# Design review of an antibody Fv against SUMO

The target is a small ubiquitin-related modifier (SUMO), a protein that cells attach to other proteins to regulate them. The site comprises a β-strand and a neighbouring helix.

Target sequence: MSLSDFHSYKMEMGIHFKVKMTTPLKKLKKSYCQRQGVPVNSLRFLFEGQRIADNHTPEELGMEEEDVIEVYQEQIGGHSTV

Starting Fv: VH: QVQLQESGPGLVKPSETLSLTCTVSGFSVDKDSMHWVRQAPGKGLEWLGVILDEDIEAYNTPFTSRLTISVDTSKNQFSLKLSSVTAADTAVYYCAREKNYNLGHWGQGTLVTVSS VL: EIVLTQSPDFQSVTPKEKVTITCRASQSIGNSLHWYQQKPDQSPKLLIKHTSELDSGIPSRFSGSGSGTDFTLTINSLEAEDAATYYCQQSPDLSPTFGQGTKLEIK

Computed backbone of the complex, before any changes:
């Protein structure tokens, strides 16, 4: 376990995040959706091509400093409602 | 009942680190999202960053290499460090509380001047 | 990034007039637009949240309207203490973005 619990990550669109290696990423995903003004389930979050589940942590995903989370719209078509 | 107050040095030399503290009362600093926003003289408001809780922080992109935000729950304080400052960092710095997605509570602001 | 453009930048107004300030977003933001008032040498103060909801304690002469990309703040009978700079802000959903401000001065 790292003595420093915080690591820096990036998301597409240039937002820089710092989060503990053991923190489930659910709140980060929810906060990002809220910042985008879109429903929580309207976006999918990927690390190295793998979808990030709500209970995943950076440690479980093997993320390292400055790694990038990619963000895509779910492919459902139509409008998202705010 | 809710109060926020910024404190720190009013003058910082170029290339040094600007350090500010926001002391809060009426709520616990770790229970709501806390933001730093600044305003250069005669200019508009510029968002710097937020701490969502003690585990997650987000930053405005131009500041990612220079800005550190932190929380000290034992002192109920929210802090900012901005390294390698220049005259462009001269501004009034505000801390603000977000609840229900609104910045409803702001500190009074503190002017920081970056000058030789 | 969502850019908010306010109009006008500056307006000199007479007490009791109706004043309208607009805010245009570079992309649709639904109703996630908030208005702040900042008097000289003071911090910003939340006026209107989610386009049209007055914050607690805000006088009823203030109102907000709009949706999508076009939003309006209206002051229905300007009072002298309303001389201030007004900012629109989209919610913290995407790095809170502020408009450039509209300064109102009293004649």
């Amino acid at each position: 376990m790292s003595l420093s619990d915080f690591h820096s990550y990036k998301m597409e669109m240039g937002i820089h995040f710092k989060v503990k290696m053991t923190t489930p990423l659910k709140k980060l995903k929810k906060s990002y959706c809220q910042r985008q003004g879109v429903p929580v389930n309207s976006l999918r979050f990927l690390f190295e091509g793998q979808r990030i589940a709500d209970n995943h942590t950076p440690e479980e995903l093997g993320m390292e400093e400055e790694d990038v989370i990619e963000v895509y719209q779910e492919q459902i078509g139509g409008h998202s409602t705010v | 009942q809710v109060q926020l107050q910024e404190s720190g040095p009013g003058l910082v030399k170029p290339s040094e680190t600007l350090s500010l503290t926001c002391t809060v009362s009426g709520f616990s600093v770790d229970k709501d999202s806390m933001h730093w926003v600044r305003q250069a003289p005669g200019k508009g408001l510029e968002w710097l960053g937020v701490i969502l809780d003690e585990d997650i922080e987000a930053y405005n992109t131009p500041f990612t290499s220079r800005l550190t935000i932190s929380v000290d729950t034992s002192k109920n304080q929210f802090s900012l460090k901005l390294s390698s400052v220049t005259a462009a960092d001269t501004a009034v710095y505000y801390c603000a509380r977000e609840k229900n997605y609104n910045l409803g509570h702001w500190g009074q602001g503190t002017l920081v001047t970056v000058s030789s | 990034e969502i850019v908010l453009t306010q109009s006008p930048d500056f307006q000199s107004v007479t007490p009791k007039e109706k004043v309208t300030i607009t805010c245009r977003a570079s992309q649709s933001i639904g109703n996630s637009l908030h208005w702040y008032q900042q008097k000289p040498d003071q911090s910003p103060k939340l006026l209107i949240k989610h386009t049209s909801e007055l914050d607690s304690g805000i006088p009823s002469r203030f109102s907000g309207s709009g949706s999508g990309t076009d939003f309006t703040l209206t002051i229905n009978s300007l009072e002298a203490e309303d001389a201030a700079t007004y900012y629109c802000q989209q919610s913290p959903d995407l790095s809170p973005t502020f408009g450039q401000g509209t300064k109102l001065e009293i004649k």

All structures and effects described here come from computational prediction, not measurement. Binder residues are marked HC (heavy chain) or LC (light chain), unmarked residues belong to the target, and numbering is sequential along each chain.

Initially, HC CDR2 pairs with the strand at His16 and Lys18 and reaches the helix at Lys27, while the CDR3 loops meet Gln34 and Arg35. Each mutant is made from, and compared with, the best design so far, called the parent.

## HC tyrosine 59 to aspartate

In CDR2, HC Tyr59 forms a backbone hydrogen bond with His16 and rests against Lys18. The substitution makes for a better predicted binder and is carried forward. Aspartate keeps the backbone bond and forms a salt bridge with Lys18, suggesting that this lysine prefers an opposite charge to a ring.

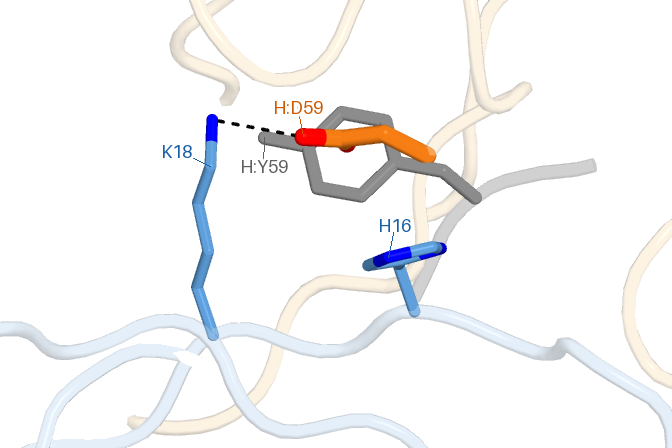
HC tyrosine 59 to aspartate beside His16 and Lys18, with the old side chain gray, the new one orange and target residues blue. Throughout, dashed lines are the polar contacts of just the one model drawn; the description keeps to bonds found in a majority of the models.

## HC glutamate 54 to tryptophan

HC Glu54, also in CDR2, only grazes Phe6. Tryptophan weakens the predicted interaction, so the parent stands. The indole lies against Met1, but HC Asp55 loses its packing with Thr23 and HC Tyr101 its hydrogen bond to Gln34. Those losses probably outweigh a contact at the target's terminus.

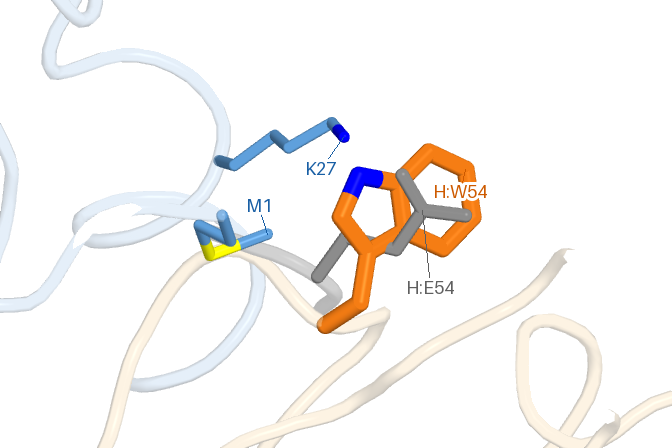
HC glutamate 54 to tryptophan, with Met1 and Lys27.

## LC leucine 94 to glycine and LC serine 95 to phenylalanine

In CDR3, LC Leu94 sits against Ile15, Tyr32 and Arg35, while LC Ser95 hardly reaches Ile15. The paired change helps predicted binding, and both substitutions are kept. LC Phe95 covers Ile15, Phe17 and Arg35, the LC Gly94 backbone bonds to Arg35, and framework residues HC Trp47 and HC Thr61 gain contacts with Ile15 and Gly14, respectively. The ring may suit this largely hydrophobic patch, though neither substitution can be credited alone.

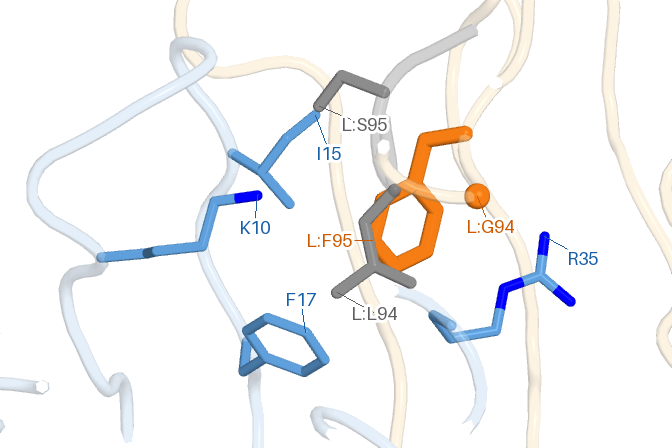
LC leucine 94 to glycine and serine 95 to phenylalanine near Lys10, Ile15, Phe17 and Arg35, with the old binder overlaid on the new pose.

## HC glutamate 57 to glutamine

HC Glu57 in CDR2 meets Lys18 through a backbone hydrogen bond, packing and a salt bridge. The computed effect on binding is about neutral, and the parent stays. Glutamine retains the backbone bond and leans on Phe6, so the salt bridge here appears dispensable.

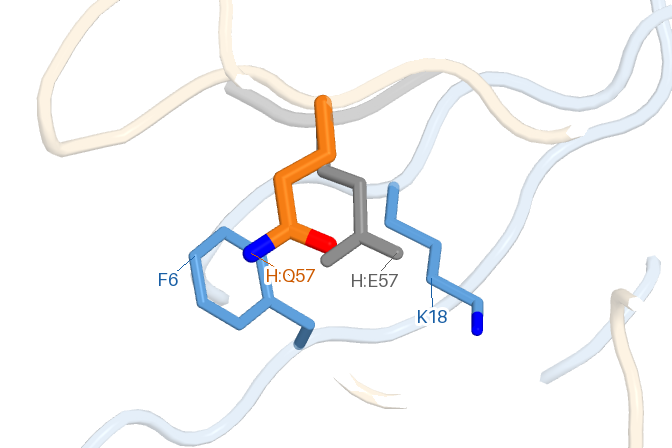
HC glutamate 57 to glutamine, with Phe6 and Lys18.

## HC glutamate 57 to isoleucine

The same glutamate, paired with Lys18, now becomes isoleucine. Predicted affinity improves, and this mutant becomes the parent. Only the backbone bond remains at this position, while HC Leu52 gains contact with Ser31. A β-branched side chain may steady the extended backbone needed for strand pairing.

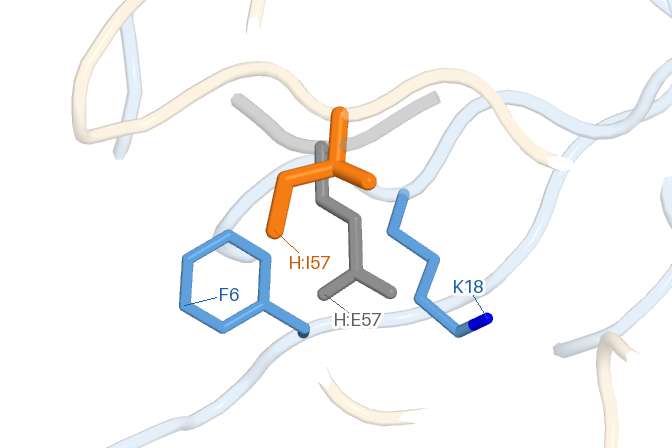
HC glutamate 57 to isoleucine, with Phe6 and Lys18.

## HC aspartate 59 to tyrosine

HC Asp59 bonds to the His16 backbone and pairs with the charge of Lys18. Restoring tyrosine makes for a far worse predicted binder, so aspartate stays. Packing replaces the salt bridge, and the framework contacts with Gly14 and Ile15 disappear, supporting the idea that the charge pair helps seat the binder.

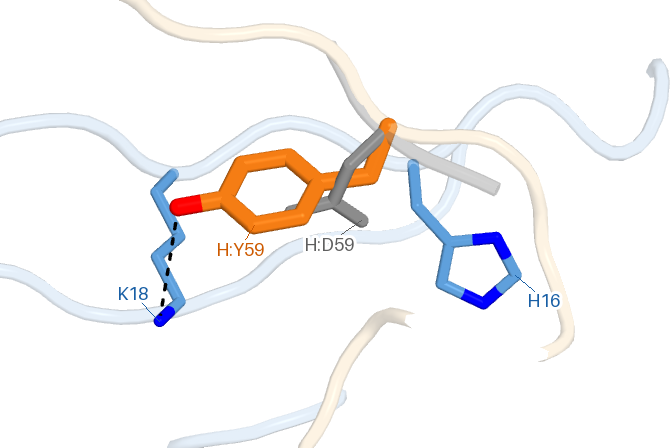
HC aspartate 59 to tyrosine, with His16 and Lys18.

## HC serine 33 to phenylalanine

HC Ser33 in CDR1 makes only glancing contact with Arg35. Phenylalanine strengthens the modelled interaction and is carried forward. Its ring settles against Gln34, plausibly reaching helix surface that serine is too short to cover.

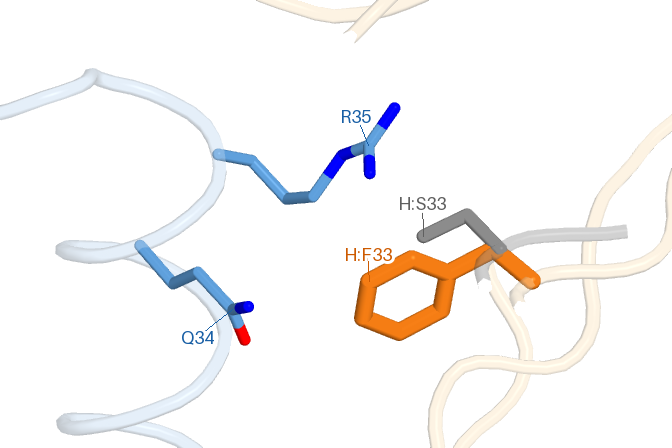
HC serine 33 to phenylalanine, with Gln34 and Arg35.

## HC aspartate 55 to tryptophan

HC Asp55 in CDR2 lies against Lys20 and bonds to its backbone, hydrogen-bonds to Thr23 and forms a salt bridge with Lys27. The change hurts predicted binding badly and is dropped. Tryptophan holds only the Lys20 contacts, which suggests that the small carboxylate's polar interactions matter more than bulk.

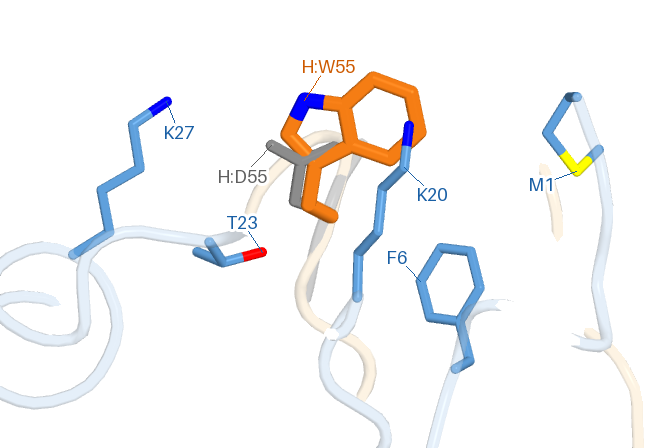
HC aspartate 55 to tryptophan, with Met1, Phe6, Lys20, Thr23 and Lys27.

## HC aspartate 59 to tyrosine and LC proline 92 to aspartate

HC Asp59 engages His16 and Lys18 as before, and LC Pro92 in CDR3 brushes Gln36. Judged against the parent, the effect is a reduction in predicted binding, and neither substitution is kept. Tyrosine hydrogen-bonds to Ser8 and spreads over His16, Phe17 and Lys18, while LC Asp92 finds no stable partner. The missing salt bridge is a likely cause, although this mutant does not separate the substitutions.

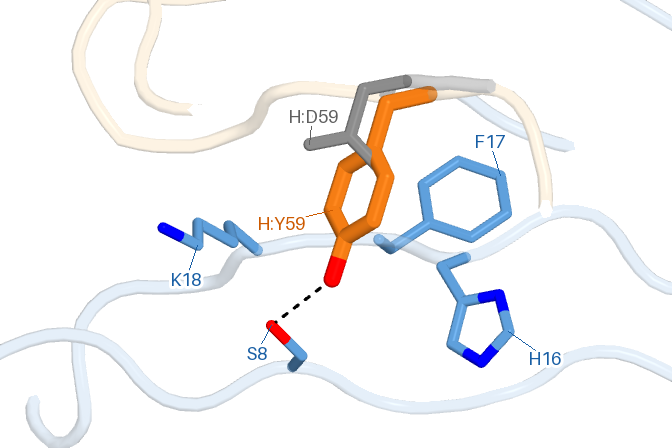
HC aspartate 59 to tyrosine, with Ser8, His16, Phe17 and Lys18.

## HC glutamate 98 to glutamine

HC Glu98 in CDR3 forms a salt bridge with Arg35. Predicted affinity worsens sharply with glutamine, so glutamate remains. The amide scarcely reaches Arg35, and nearby hydrogen bonds to Gln34 and Gln36 vanish. Because the side chains are similar in size, the lost charge is the likely explanation.

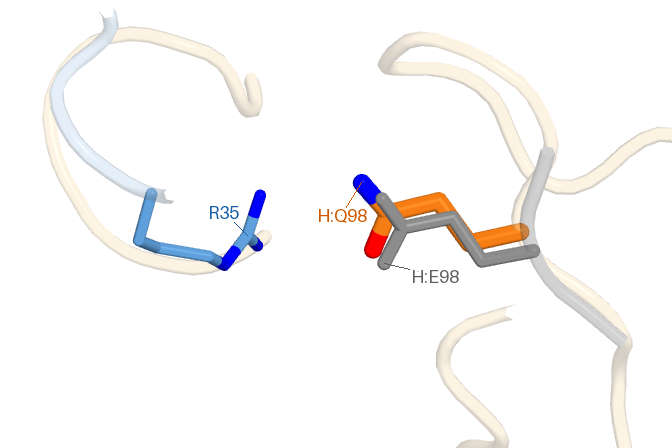
HC glutamate 98 to glutamine, with Arg35.

## HC tyrosine 101 to lysine

HC Tyr101 in CDR3 bonds to the Gln34 backbone and lies against Arg35. Lysine makes for a much poorer predicted binder and is not kept. It hydrogen-bonds to Gln36 instead, while HC Leu52 loses contact with Ser31 and Arg35, and HC Trp47 with Ile15. An aromatic ring probably suits the arginine better than another positive charge does.

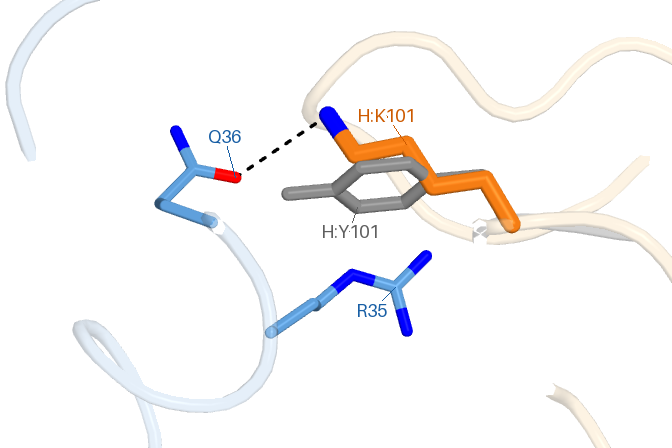
HC tyrosine 101 to lysine near Arg35 and Gln36, with the old binder overlaid on the new pose.

## LC glycine 94 to tyrosine

In the current parent, LC Gly94 only skims Arg35 and Gln36. Tyrosine greatly weakens the computed interaction and is discarded. It contacts Phe17, Ser31, Tyr32, Arg35 and Gln36, but HC Tyr101 no longer rests on Arg35. The added bulk may disturb the existing arrangement around that arginine.

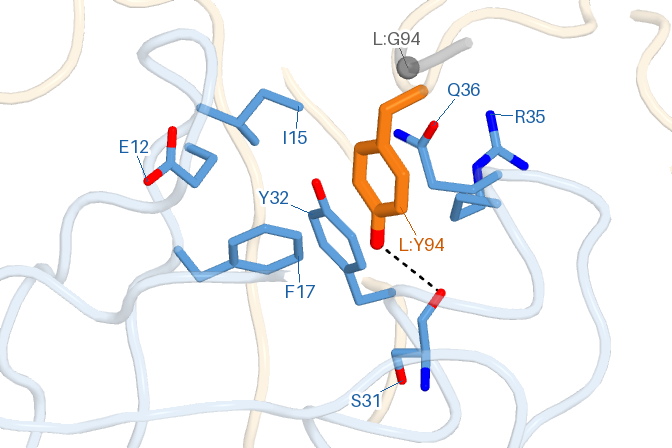
LC glycine 94 to tyrosine, with target residues including Phe17, Ser31, Tyr32, Arg35 and Gln36.

## LC glycine 94 to serine

The same glycine, at the fringe of Arg35 and Gln36, becomes serine. The change hurts predicted binding, so glycine stays. Serine just reaches Glu12, and the LC Asp93 backbone loses its bond to Gln36. Since even a small side chain is costly, the loop may depend on glycine's backbone freedom.

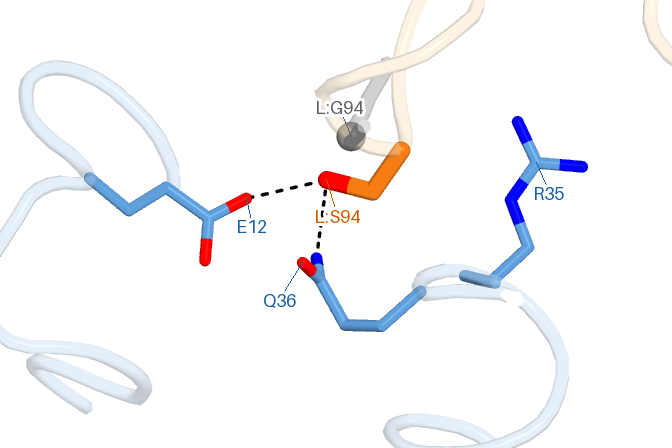
LC glycine 94 to serine, with Glu12, Arg35 and Gln36.

## LC serine 91 to threonine

LC Ser91 in CDR3 has no consistent contact with the target. The effect on modelled binding is essentially neutral, and the parent is retained. Threonine finds no partner either, which fits a conservative change outside the interface.

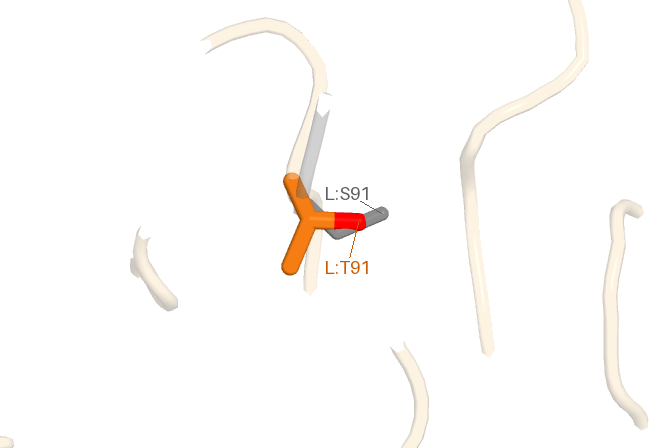
LC serine 91 to threonine, with no target residue near enough to draw.

## HC isoleucine 56 to glycine

HC Ile56 in CDR2 nestles against Lys27 and Leu28 on the helix. Predicted affinity falls steeply, and isoleucine is retained. The mutant cannot be placed reliably on the target, so its contacts are unknown. Glycine may both remove a hydrophobic anchor and loosen the loop.

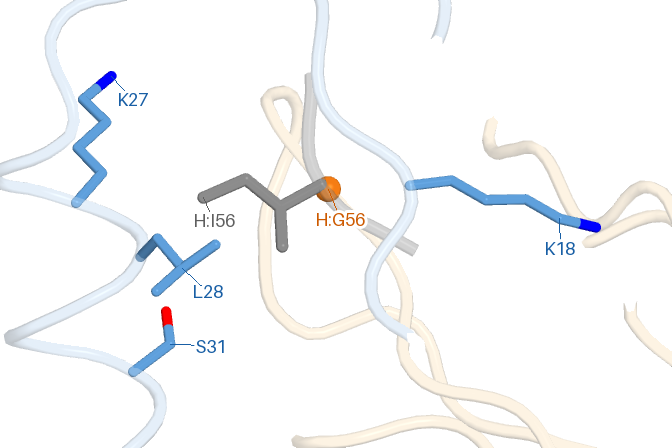
HC isoleucine 56 to glycine, with Lys18, Lys27, Leu28 and Ser31.

## HC isoleucine 57 to proline

HC Ile57 pairs its backbone with that of Lys18. Proline makes for a far worse predicted binder and is dropped. A backbone bond to Lys18 survives, but HC Asp55 loses its backbone bond to Lys20 and HC Asp53 its salt bridge with Lys27. Proline's constrained ring probably distorts the neighbouring stretch of CDR2.

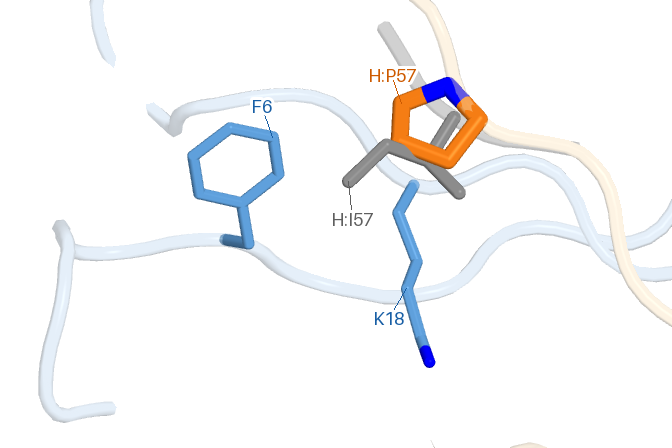
HC isoleucine 57 to proline, with Phe6 and Lys18.

## HC isoleucine 57 to tryptophan

HC Ile57, with its backbone bond to Lys18, here becomes tryptophan. This weakens the predicted interaction, so isoleucine stays. Tryptophan keeps the bond and presses against Phe6 and Lys18, but the framework contacts with Gly14 and Ile15 are lost. Accommodating the large ring may shift the binder on the strand.

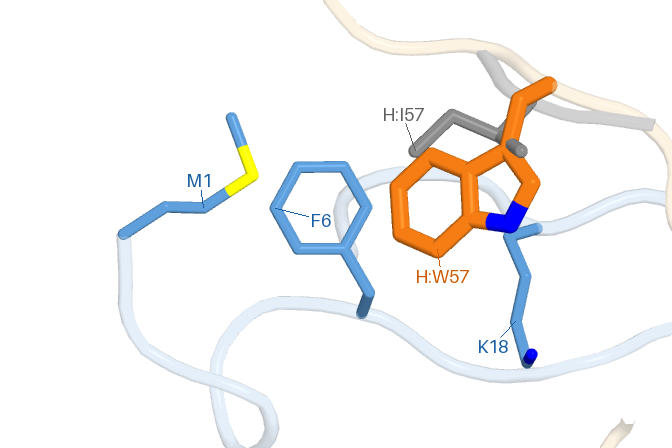
HC isoleucine 57 to tryptophan, with Met1, Phe6 and Lys18.

## The resulting design and the target's preferences

The best design carries HC Phe33, HC Ile57, HC Asp59, LC Gly94 and LC Phe95. It is predicted to bind far better than the starting Fv, and its interface is modelled with confidence.

Final Fv: VH: QVQLQESGPGLVKPSETLSLTCTVSGFSVDKDFMHWVRQAPGKGLEWLGVILDEDIIADNTPFTSRLTISVDTSKNQFSLKLSSVTAADTAVYYCAREKNYNLGHWGQGTLVTVSS VL: EIVLTQSPDFQSVTPKEKVTITCRASQSIGNSLHWYQQKPDQSPKLLIKHTSELDSGIPSRFSGSGSGTDFTLTINSLEAEDAATYYCQQSPDGFPTFGQGTKLEIK

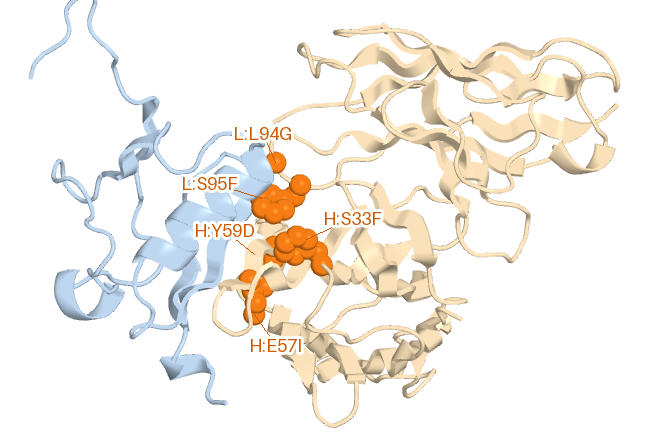
The final complex, with the target pale blue, the binder pale orange and side chains that differ from the start as orange spheres.

The predictions favor an HC CDR2 that pairs backbone to backbone with His16, Lys18 and Lys20, with hydrophobic HC Ile56 against the helix and β-branched HC Ile57 alongside the strand. They also favor acidic side chains opposite the site's positive charges: HC Asp55 for Lys27, HC Asp59 for Lys18 and HC Glu98 for Arg35.

Aromatic rings are favored at particular places: HC Phe33 on Gln34, HC Tyr101 on Arg35, and LC Phe95, accompanied by LC Gly94, over Ile15 and Phe17.

The changes to avoid, on these predictions, are tryptophan at HC 54, 55 or 57, glycine at HC 56, proline at HC 57, lysine at HC 101, serine or tyrosine at LC 94, and loss of the acids at HC 55, 59 and 98. Extra packing is unlikely to help this site when it displaces an established contact.